Client: I want to understand what makes a nanobody better against UPF0102 protein FM114_07000 from Actinomycetes, and these are the two sequences.
Target sequence: MDTRTPTRSHDQRVGRLGEDLADAHLRGLGWQIIERNWRCREGELDIIARDPDPASRGTLVFVEVKYRSGLGFGDPLEAVTRAKVAKLRQLGLTWLRQQRDRGRPPLTEDIRIDAIGVLRRAGQPHEVTHVRGITR
Starting nanobody: EVQLVESGGGQVETGGSLRLSCQASGSISSFLAMAWFRQRPGKEREFVATIIIIGNITTYGSSVKGRFTISRDNAKSTVYLQMNSLKPEDTAVYYCYAVGPSSQSWGQGTQVTVSS

The predicted pose of the binder on its target:
């Protein structure tokens, strides 16, 4: 009997559906998707996007996506801890430095961390929960 | 290139209802999402409602949640916005928006005027 923990790899890679739904959600809001699945030595960012607020040239948003499936329902956003938010902020700063190093300075200094939880329920539409500004 | 044509706008009294339609020139099942935006007088265009086609997931702007409902009819290649309990601040040009795999399109807009 196989007792490994495939759930971590399975959840992360089956979570491609969750990231695709989050992407569609953000684009349906009129957001610009800049990059997905960015990685560096220190970690990764799921979605990097711009929330188009015309009054402020838009807000640069780093979006953490969490996906849950099955018959039982937990809050997918329970896994977004204060430590995780702090890590995401540091990764976002690293991404910004890389953009400047590549000659693409940010259009705005306004940044935000958002979380999107995607819950798959059998026989029902997926549920998307979008929490804006989880570092506030 | 996909064309989007809005209809159903008009003038209505406060508390009234209108149903907007957005017909696409191609099948809407091929889109990622369809949405409604609006531009109120003197304001920038703002989000109203979206439907993610896969999964049939709907999301609403805070000012319209509970009063507006987005829905679709794939057979007619049409997305709807049912607007109930209308207020003067809902007066705007309403735009249909569609997101495909590699492109996005806007409709021309339909005027909704809510009188007191």
């Amino acid at each position: 009997m196989d007792t490994r923990t495939p759930t971590r790899s399975h959840d992360q890679r089956v979570g491609r559906l969750g990231e695709d739904l989050a992407d569609a959600h953000l684009r349906g809001l009129g957001w610009q998707i800049i990059e997905r699945n960015w990685r560096c030595r220190e970690g990764e960012l799921d979605i990097i996007a711009r929330d188009p607020d015309p009054a402020s040239r838009g807000t640069l948003v780093f979006v953490e996506v969490k996906y849950r499936s099955g018959l039982g329902f937990g809050d997918p956003l329970e896994a977004v801890t204060r430590a995780k938010v702090a890590k995401l902020r540091q990764l976002g700063l690293t991404w910004l430095r890389q953009q400047r190093d590549r000659g693409r300075p940010p259009l705005t200094e306004d940044i935000r961390i958002d979380a999107i939880g995607v819950l798959r329920r059998a026989g029902q539409p997926h549920e998307v929960t979008h929490v804006r500004g989880i570092t506030r | 290139e996909v064309q989007l044509v809005e209809s159903g706008g008009g003038q209505v009294e406060t508390g009234g209802s209108l149903r907007l339609s957005c017909q696409a020139s191609g099948s809407i099942s091929s889109f990622l999402a369809m949405a409604w935006f609006r531009q109120r007088p003197g304001k920038e265009r703002e989000f109203v409602a979206t439907i993610i086609i896969i999964g049939n997931i709907t999301t609403y702007g805070s000012s319209v949640k509970g009063r507006f409902t987005i829905s679709r009819d794939n057979a007619k290649s049409t997305v709807y916005l049912q607007m109930n309990s209308l207020k003067p601040e809902d007066t705007a040009v309403y735009y249909c928006y569609a997101v495909g795999p590699s492109s996005q399109s806007w409709g021309q807009g339909t005027q909704v005027t809510v009188s007191s």
Residues are numbered sequentially along each chain. Where does the binder sit?

Consultant: Mostly on a helical stretch of the target: L21, D23, A24, H25, R27, G28 and L29. Loop residues G30, P54, P125 and H126 and strand residues E127 and V128 complete the site. In the starting model, binder CDR2 residues T50, I52, I57 and T59 cover much of the helical stretch, V99 and G100 in CDR3 meet target R27, and framework residues F37 and F47 rest against target L29. All of this, structures and binding effects alike, is computed, and only experiments could confirm it.

Client: I am working through a panel of designs. Does G100Q, in CDR3, make the binder stick better to the target?

Consultant: Yes, it is predicted to improve binding, so G100Q becomes the current lead. Before the swap, the backbone of G100 hydrogen-bonds to target R27; afterwards the backbone of Q100 does the same. The new side chain gains no listed contact, so the contacts don't explain the improvement.

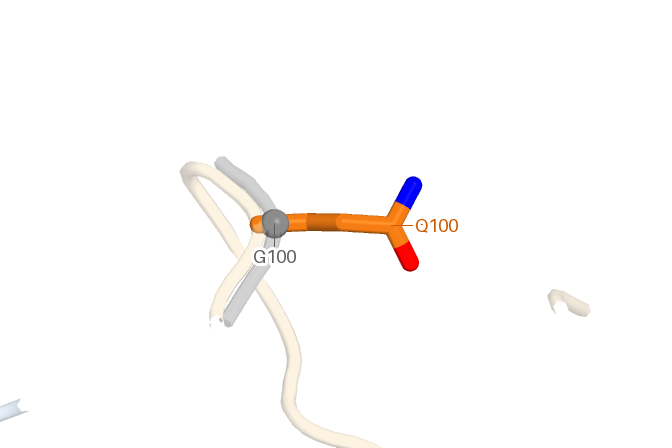
Close-up of G100Q, with the old side chain gray and the new one orange; no target residue is close enough to be drawn. The close-ups each come from a single predicted structure, whose polar contacts are dashed; the description keeps to bonds found in a majority of the models.

Client: Would the V99N variant, one position earlier in CDR3, be a stronger or a weaker candidate?

Consultant: Much weaker, by prediction, and the current lead stays. V99 rests its greasy side chain against target R27. With N99, the model can no longer place the binder reliably. Asparagine is polar, so it probably makes a poor substitute for valine in that contact.

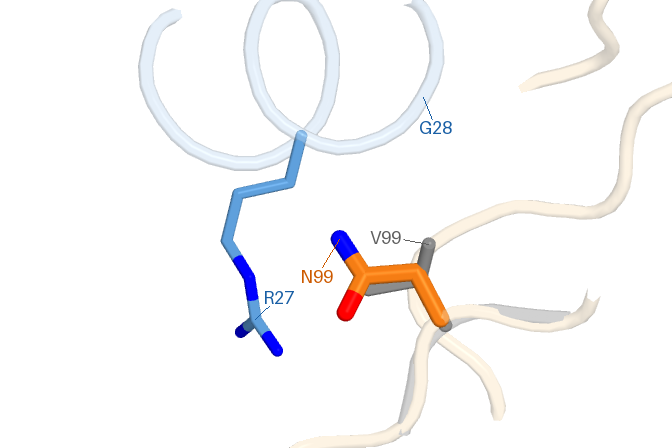
Close-up of V99N, laid onto the earlier design's pose, with target residues R27 and G28 in blue.

Client: Would L32N, in CDR1, hurt the binder's grip on the target?

Consultant: Yes, it is expected to weaken binding badly, so the lead is unchanged. L32 only lightly meets target A24 and R27, yet with N32 the predicted docking becomes unreliable. A likely reason is that a polar side chain replaces a hydrophobic one beside A24.

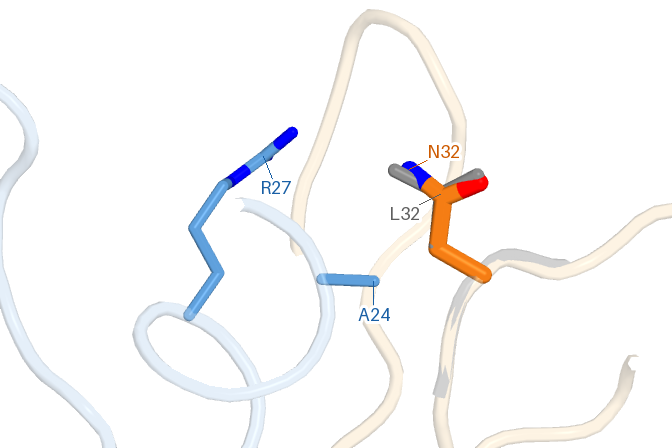
Close-up of L32N, laid onto the earlier design's pose, with target residues A24 and R27.

Client: Does T50I, in CDR2, make the binder stick better?

Consultant: No, the prediction is much worse binding, and the lead stands. The T50 side chain hydrogen-bonds to the backbone of target G28 and also sits against that residue. Isoleucine's side chain cannot hydrogen-bond, which may be why no trustworthy placement emerges for I50.

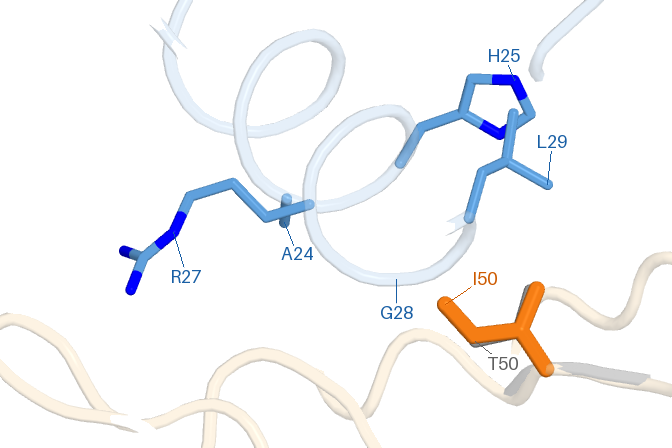
Close-up of T50I, laid onto the earlier design's pose, with target residues A24, H25, R27, G28 and L29.

Client: Would the I52Y/S103T variant, with one swap in CDR2 and one in CDR3, be stronger or weaker?

Consultant: Far weaker, it seems from the model, so the lead is kept. I52 covers target A24 and H25, while the backbone of S103 hydrogen-bonds to target R27. In the variant the binder moves to a different pose: Y52 now hydrogen-bonds to target D75 and lies against D75 and T129, and T103 has no steady contact. Tyrosine may be too bulky for the old spot, but the swaps come together, so neither can be blamed alone.

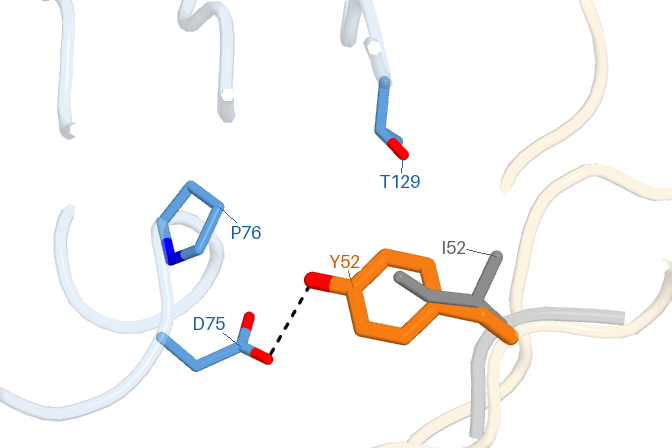
Close-up of I52Y, with the old binder laid onto the new pose and target residues D75, P76 and T129.

Client: Would L32E hurt the binder's grip on the target?

Consultant: Yes, it is predicted to weaken binding severely, and the lead doesn't change. L32 lightly touches target A24 and R27, and the model finds no dependable placement with E32. Glutamate might have been hoped to pair with the positive R27, but no such contact is seen. Losing a hydrophobic side chain here probably costs more, which also fits L32N.

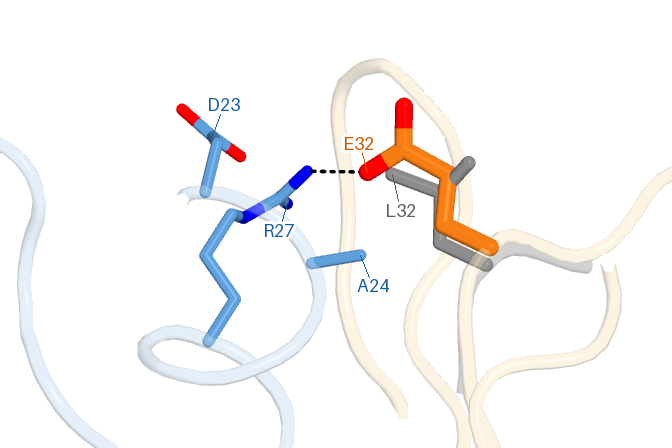
Close-up of L32E, with target residues D23, A24 and R27.

Client: Does A33Y, next door in CDR1, make the binder stick better?

Consultant: No, binding is predicted to be much worse, so the lead remains. A33 is a small residue just grazing target A24 and G28. Tyrosine is far larger, and probably doesn't fit in so close a space; the modelled complex loses its reliability.

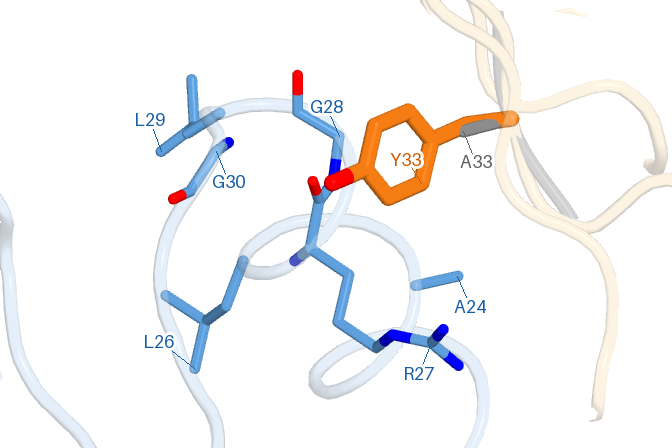
Close-up of A33Y, laid onto the earlier design's pose, with target residues A24, L26, R27, G28, L29 and G30.

Client: Would the A35S variant, also in CDR1, be a stronger or a weaker candidate?

Consultant: Stronger, according to the prediction, and A35S joins G100Q in the current lead. A35 makes only slight contact with target G28, whereas the S35 side chain hydrogen-bonds to G28's backbone. That added bond, from a side chain hardly larger than alanine's, is a plausible source of the gain. Binder I57 also settles against target L21 in the new model.

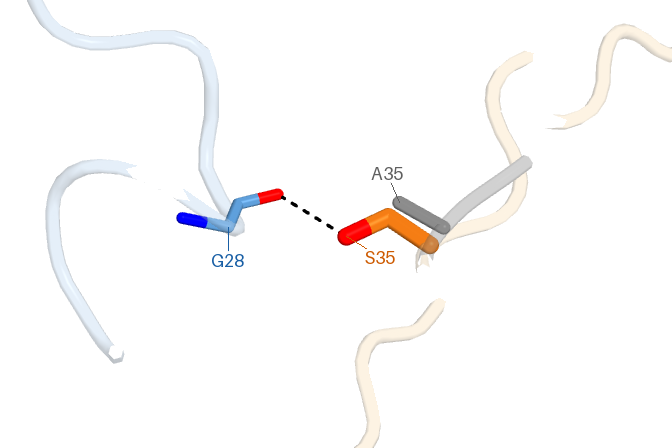
Close-up of A35S, with target residue G28.

Client: Would G55R, in CDR2, hurt the binder's grip?

Consultant: Yes, a large loss of binding is expected, and the lead holds. G55 has no side chain and only skims target P125. Arginine is long and charged, so it probably crowds this close approach, and the model offers no believable placement for R55.

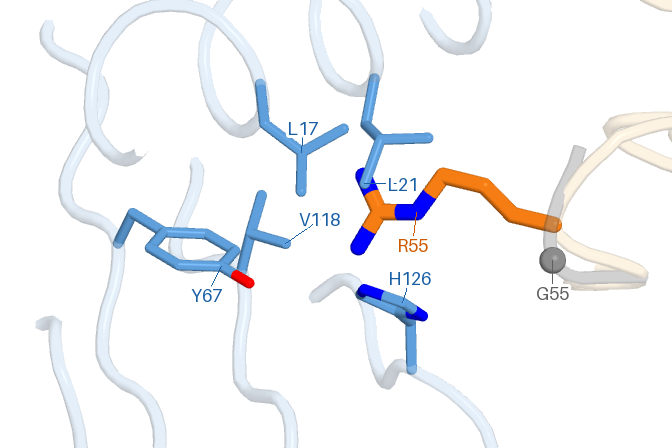
Close-up of G55R, laid onto the earlier design's pose, with target residues L17, L21, Y67, V118 and H126.

Client: Does T59N, near the end of CDR2, make the binder stick better?

Consultant: No, predicted binding stays roughly where it was, and the swap isn't carried forward. T59 lightly meets target H25; N59 does the same and grazes V128 as well. Both side chains are small and polar, which may be why little changes.

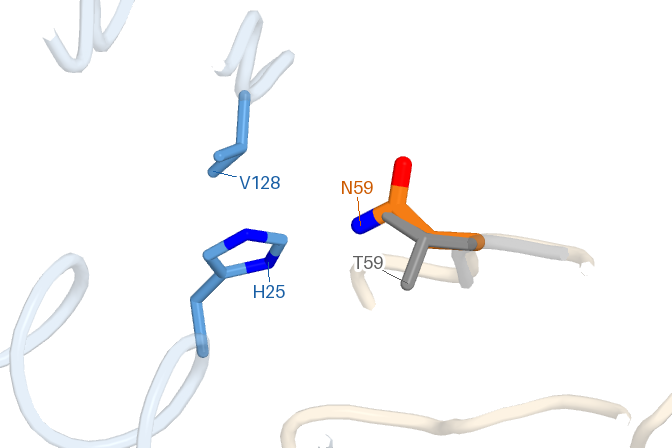
Close-up of T59N, with target residues H25 and V128.

Client: Would the L32D/S35P variant, with both swaps in CDR1, be stronger or weaker?

Consultant: Much weaker, on the model's account, so the lead is retained. L32 lightly contacts target D23, A24 and R27, and the S35 side chain holds its hydrogen bond to the backbone of G28. Neither D32 nor P35 gets a reliable placement. Proline's side chain cannot replace serine's hydrogen bond, and aspartate brings a charge where leucine was, but the pair doesn't show how much each swap contributes.

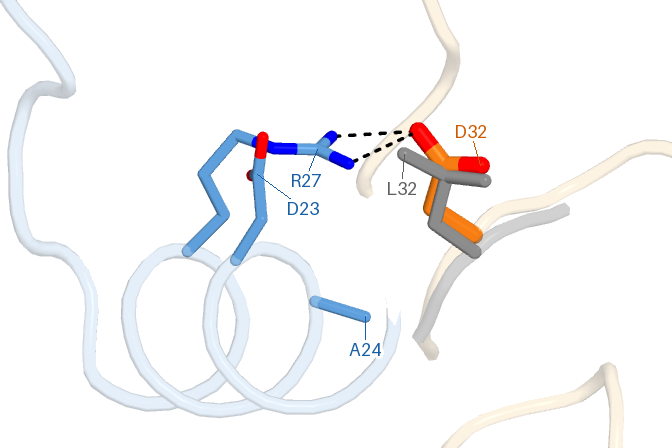
Close-up of L32D, with target residues D23, A24 and R27.

Client: Would S35R hurt the binder's grip on the target?

Consultant: Yes, it is predicted to weaken binding greatly, and the lead stays put. S35 is the small residue whose side chain hydrogen-bonds to target G28's backbone. Arginine can hydrogen-bond too, but it is much larger and charged, and probably cannot fit so close to the helix. The model gives no convincing placement.

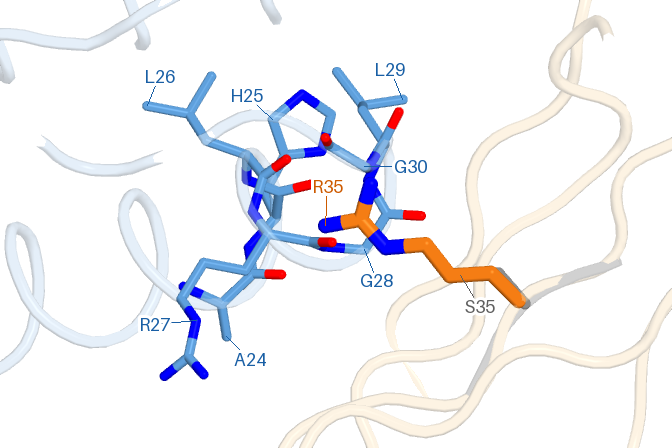
Close-up of S35R, laid onto the earlier design's pose, with target residues A24, H25, L26, R27, G28, L29 and G30.

Client: Does S103N, in CDR3, make the binder stick better?

Consultant: No, the prediction is about the same, so the lead carries on without it. S103 has a slight contact with target R27, and N103 keeps one just as slight. Exchanging one small polar residue for another seems to matter little here.

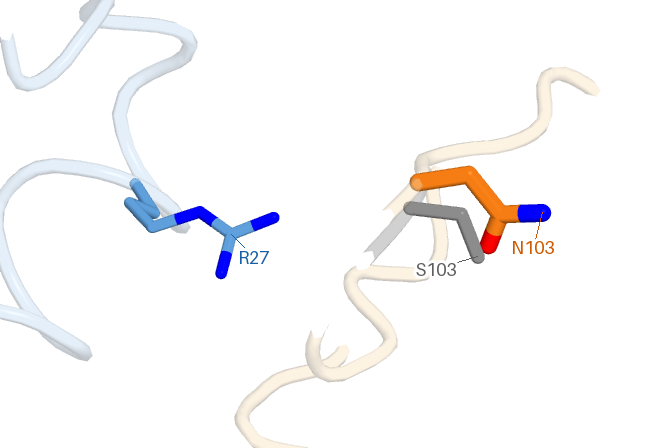
Close-up of S103N, with target residue R27.

Client: Would the T50D variant, in CDR2, be a stronger or a weaker candidate?

Consultant: Far weaker, by prediction, and the lead is unaltered. T50 sits lightly against target G28 in this model. Aspartate is close to threonine in size but carries a negative charge, which is probably costly so near the target's surface. The binder's modelled position is no longer dependable.

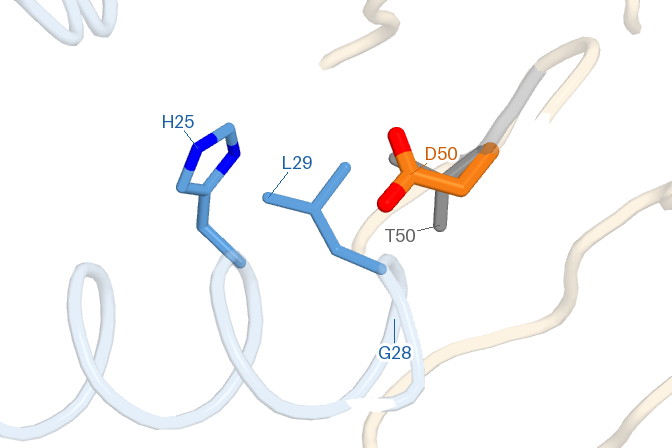
Close-up of T50D, laid onto the earlier design's pose, with target residues H25, G28 and L29.

Client: Would I52L/I57A, two swaps in CDR2, hurt the binder's grip?

Consultant: No, together they are predicted to improve it, and both enter the current lead. I52 covers target A24 and H25; L52 keeps those and adds L21. I57 touches L21, H126 and V128; the smaller A57 gives up L21 but keeps the other two. The backbone of G55 also gains a hydrogen bond with the backbone of H126. Trimming position 57 may let the loop sit closer, but the swaps are not tested apart, so the credit is shared.

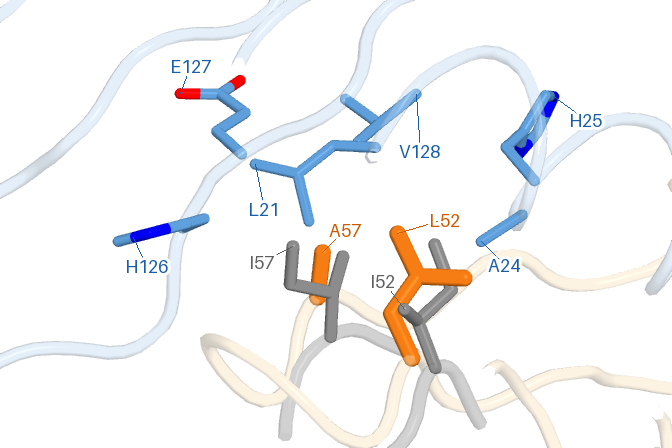
Close-up of I52L/I57A, with target residues L21, A24, H25, H126, E127 and V128.

Client: Does G55R/V99N, combining a CDR2 swap with a CDR3 swap, make the binder stick better?

Consultant: No, binding is predicted to be far worse, and the lead stays as it is. G55 now has its backbone hydrogen bond with target H126, and V99 still leans on R27. With R55 and N99 the model loses any reliable placement. Each swap also fails alone in an earlier background, so the likely problem is the same: bulk and charge at 55, polarity at 99.

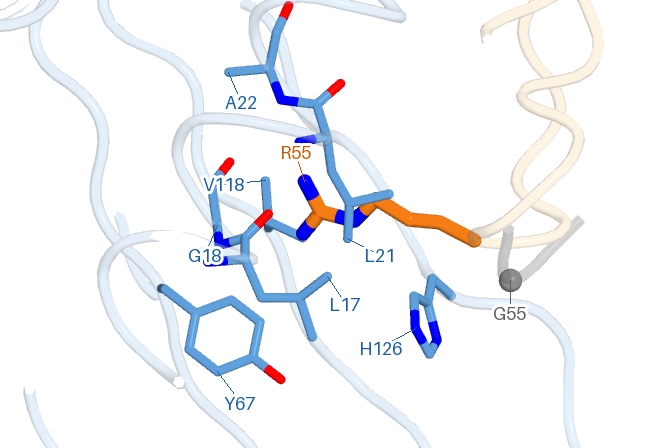
Close-up of G55R, laid onto the earlier design's pose, with target residues L17, G18, L21, A22, Y67, V118 and H126.

Client: So which design comes out best overall?

Consultant: The one carrying A35S, I52L, I57A and G100Q, which is predicted to bind far better than the start, with a confidently modelled interface.
Final nanobody: EVQLVESGGGQVETGGSLRLSCQASGSISSFLAMSWFRQRPGKEREFVATILIIGNATTYGSSVKGRFTISRDNAKSTVYLQMNSLKPEDTAVYYCYAVQPSSQSWGQGTQVTVSS

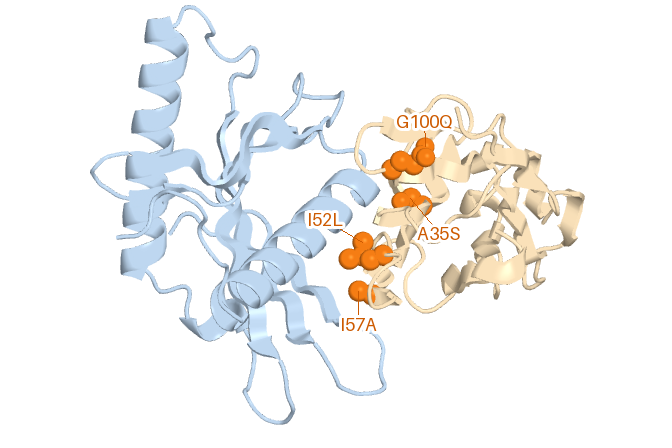
The whole final complex, with the target pale blue, the binder pale orange and the side chains that differ from the start as orange spheres.

Client: What does this target want from a binder?

Consultant: The predictions favor a close, mostly hydrophobic fit over the helical stretch, with a few well-placed hydrogen bonds. At 32, keep leucine against A24: asparagine and glutamate each fail there, and aspartate fails alongside S35P. At 52, leucine covers L21, A24 and H25, though its benefit is seen only together with I57A. At 99, valine suits R27 and asparagine does not.

Close to G28, small side chains are favored. Serine at 35 can hydrogen-bond to its backbone, while arginine is too much; threonine at 50 outperforms both isoleucine and aspartate; and alanine at 33 should not become tyrosine. Glycine at 55 lets the backbone meet H126, so arginine is best avoided.

The backbones of Q100, P101 and S103 all hydrogen-bond to R27 in the final model, so the loop's shape probably matters there. Positions 59 and 103 tolerate asparagine without clear gain. F37 and F47 against L29, and E44 against P54, are never varied, so keeping them is simply the cautious choice. Above all, the predictions warn against placing bulk or charge where the binder runs close to the helix.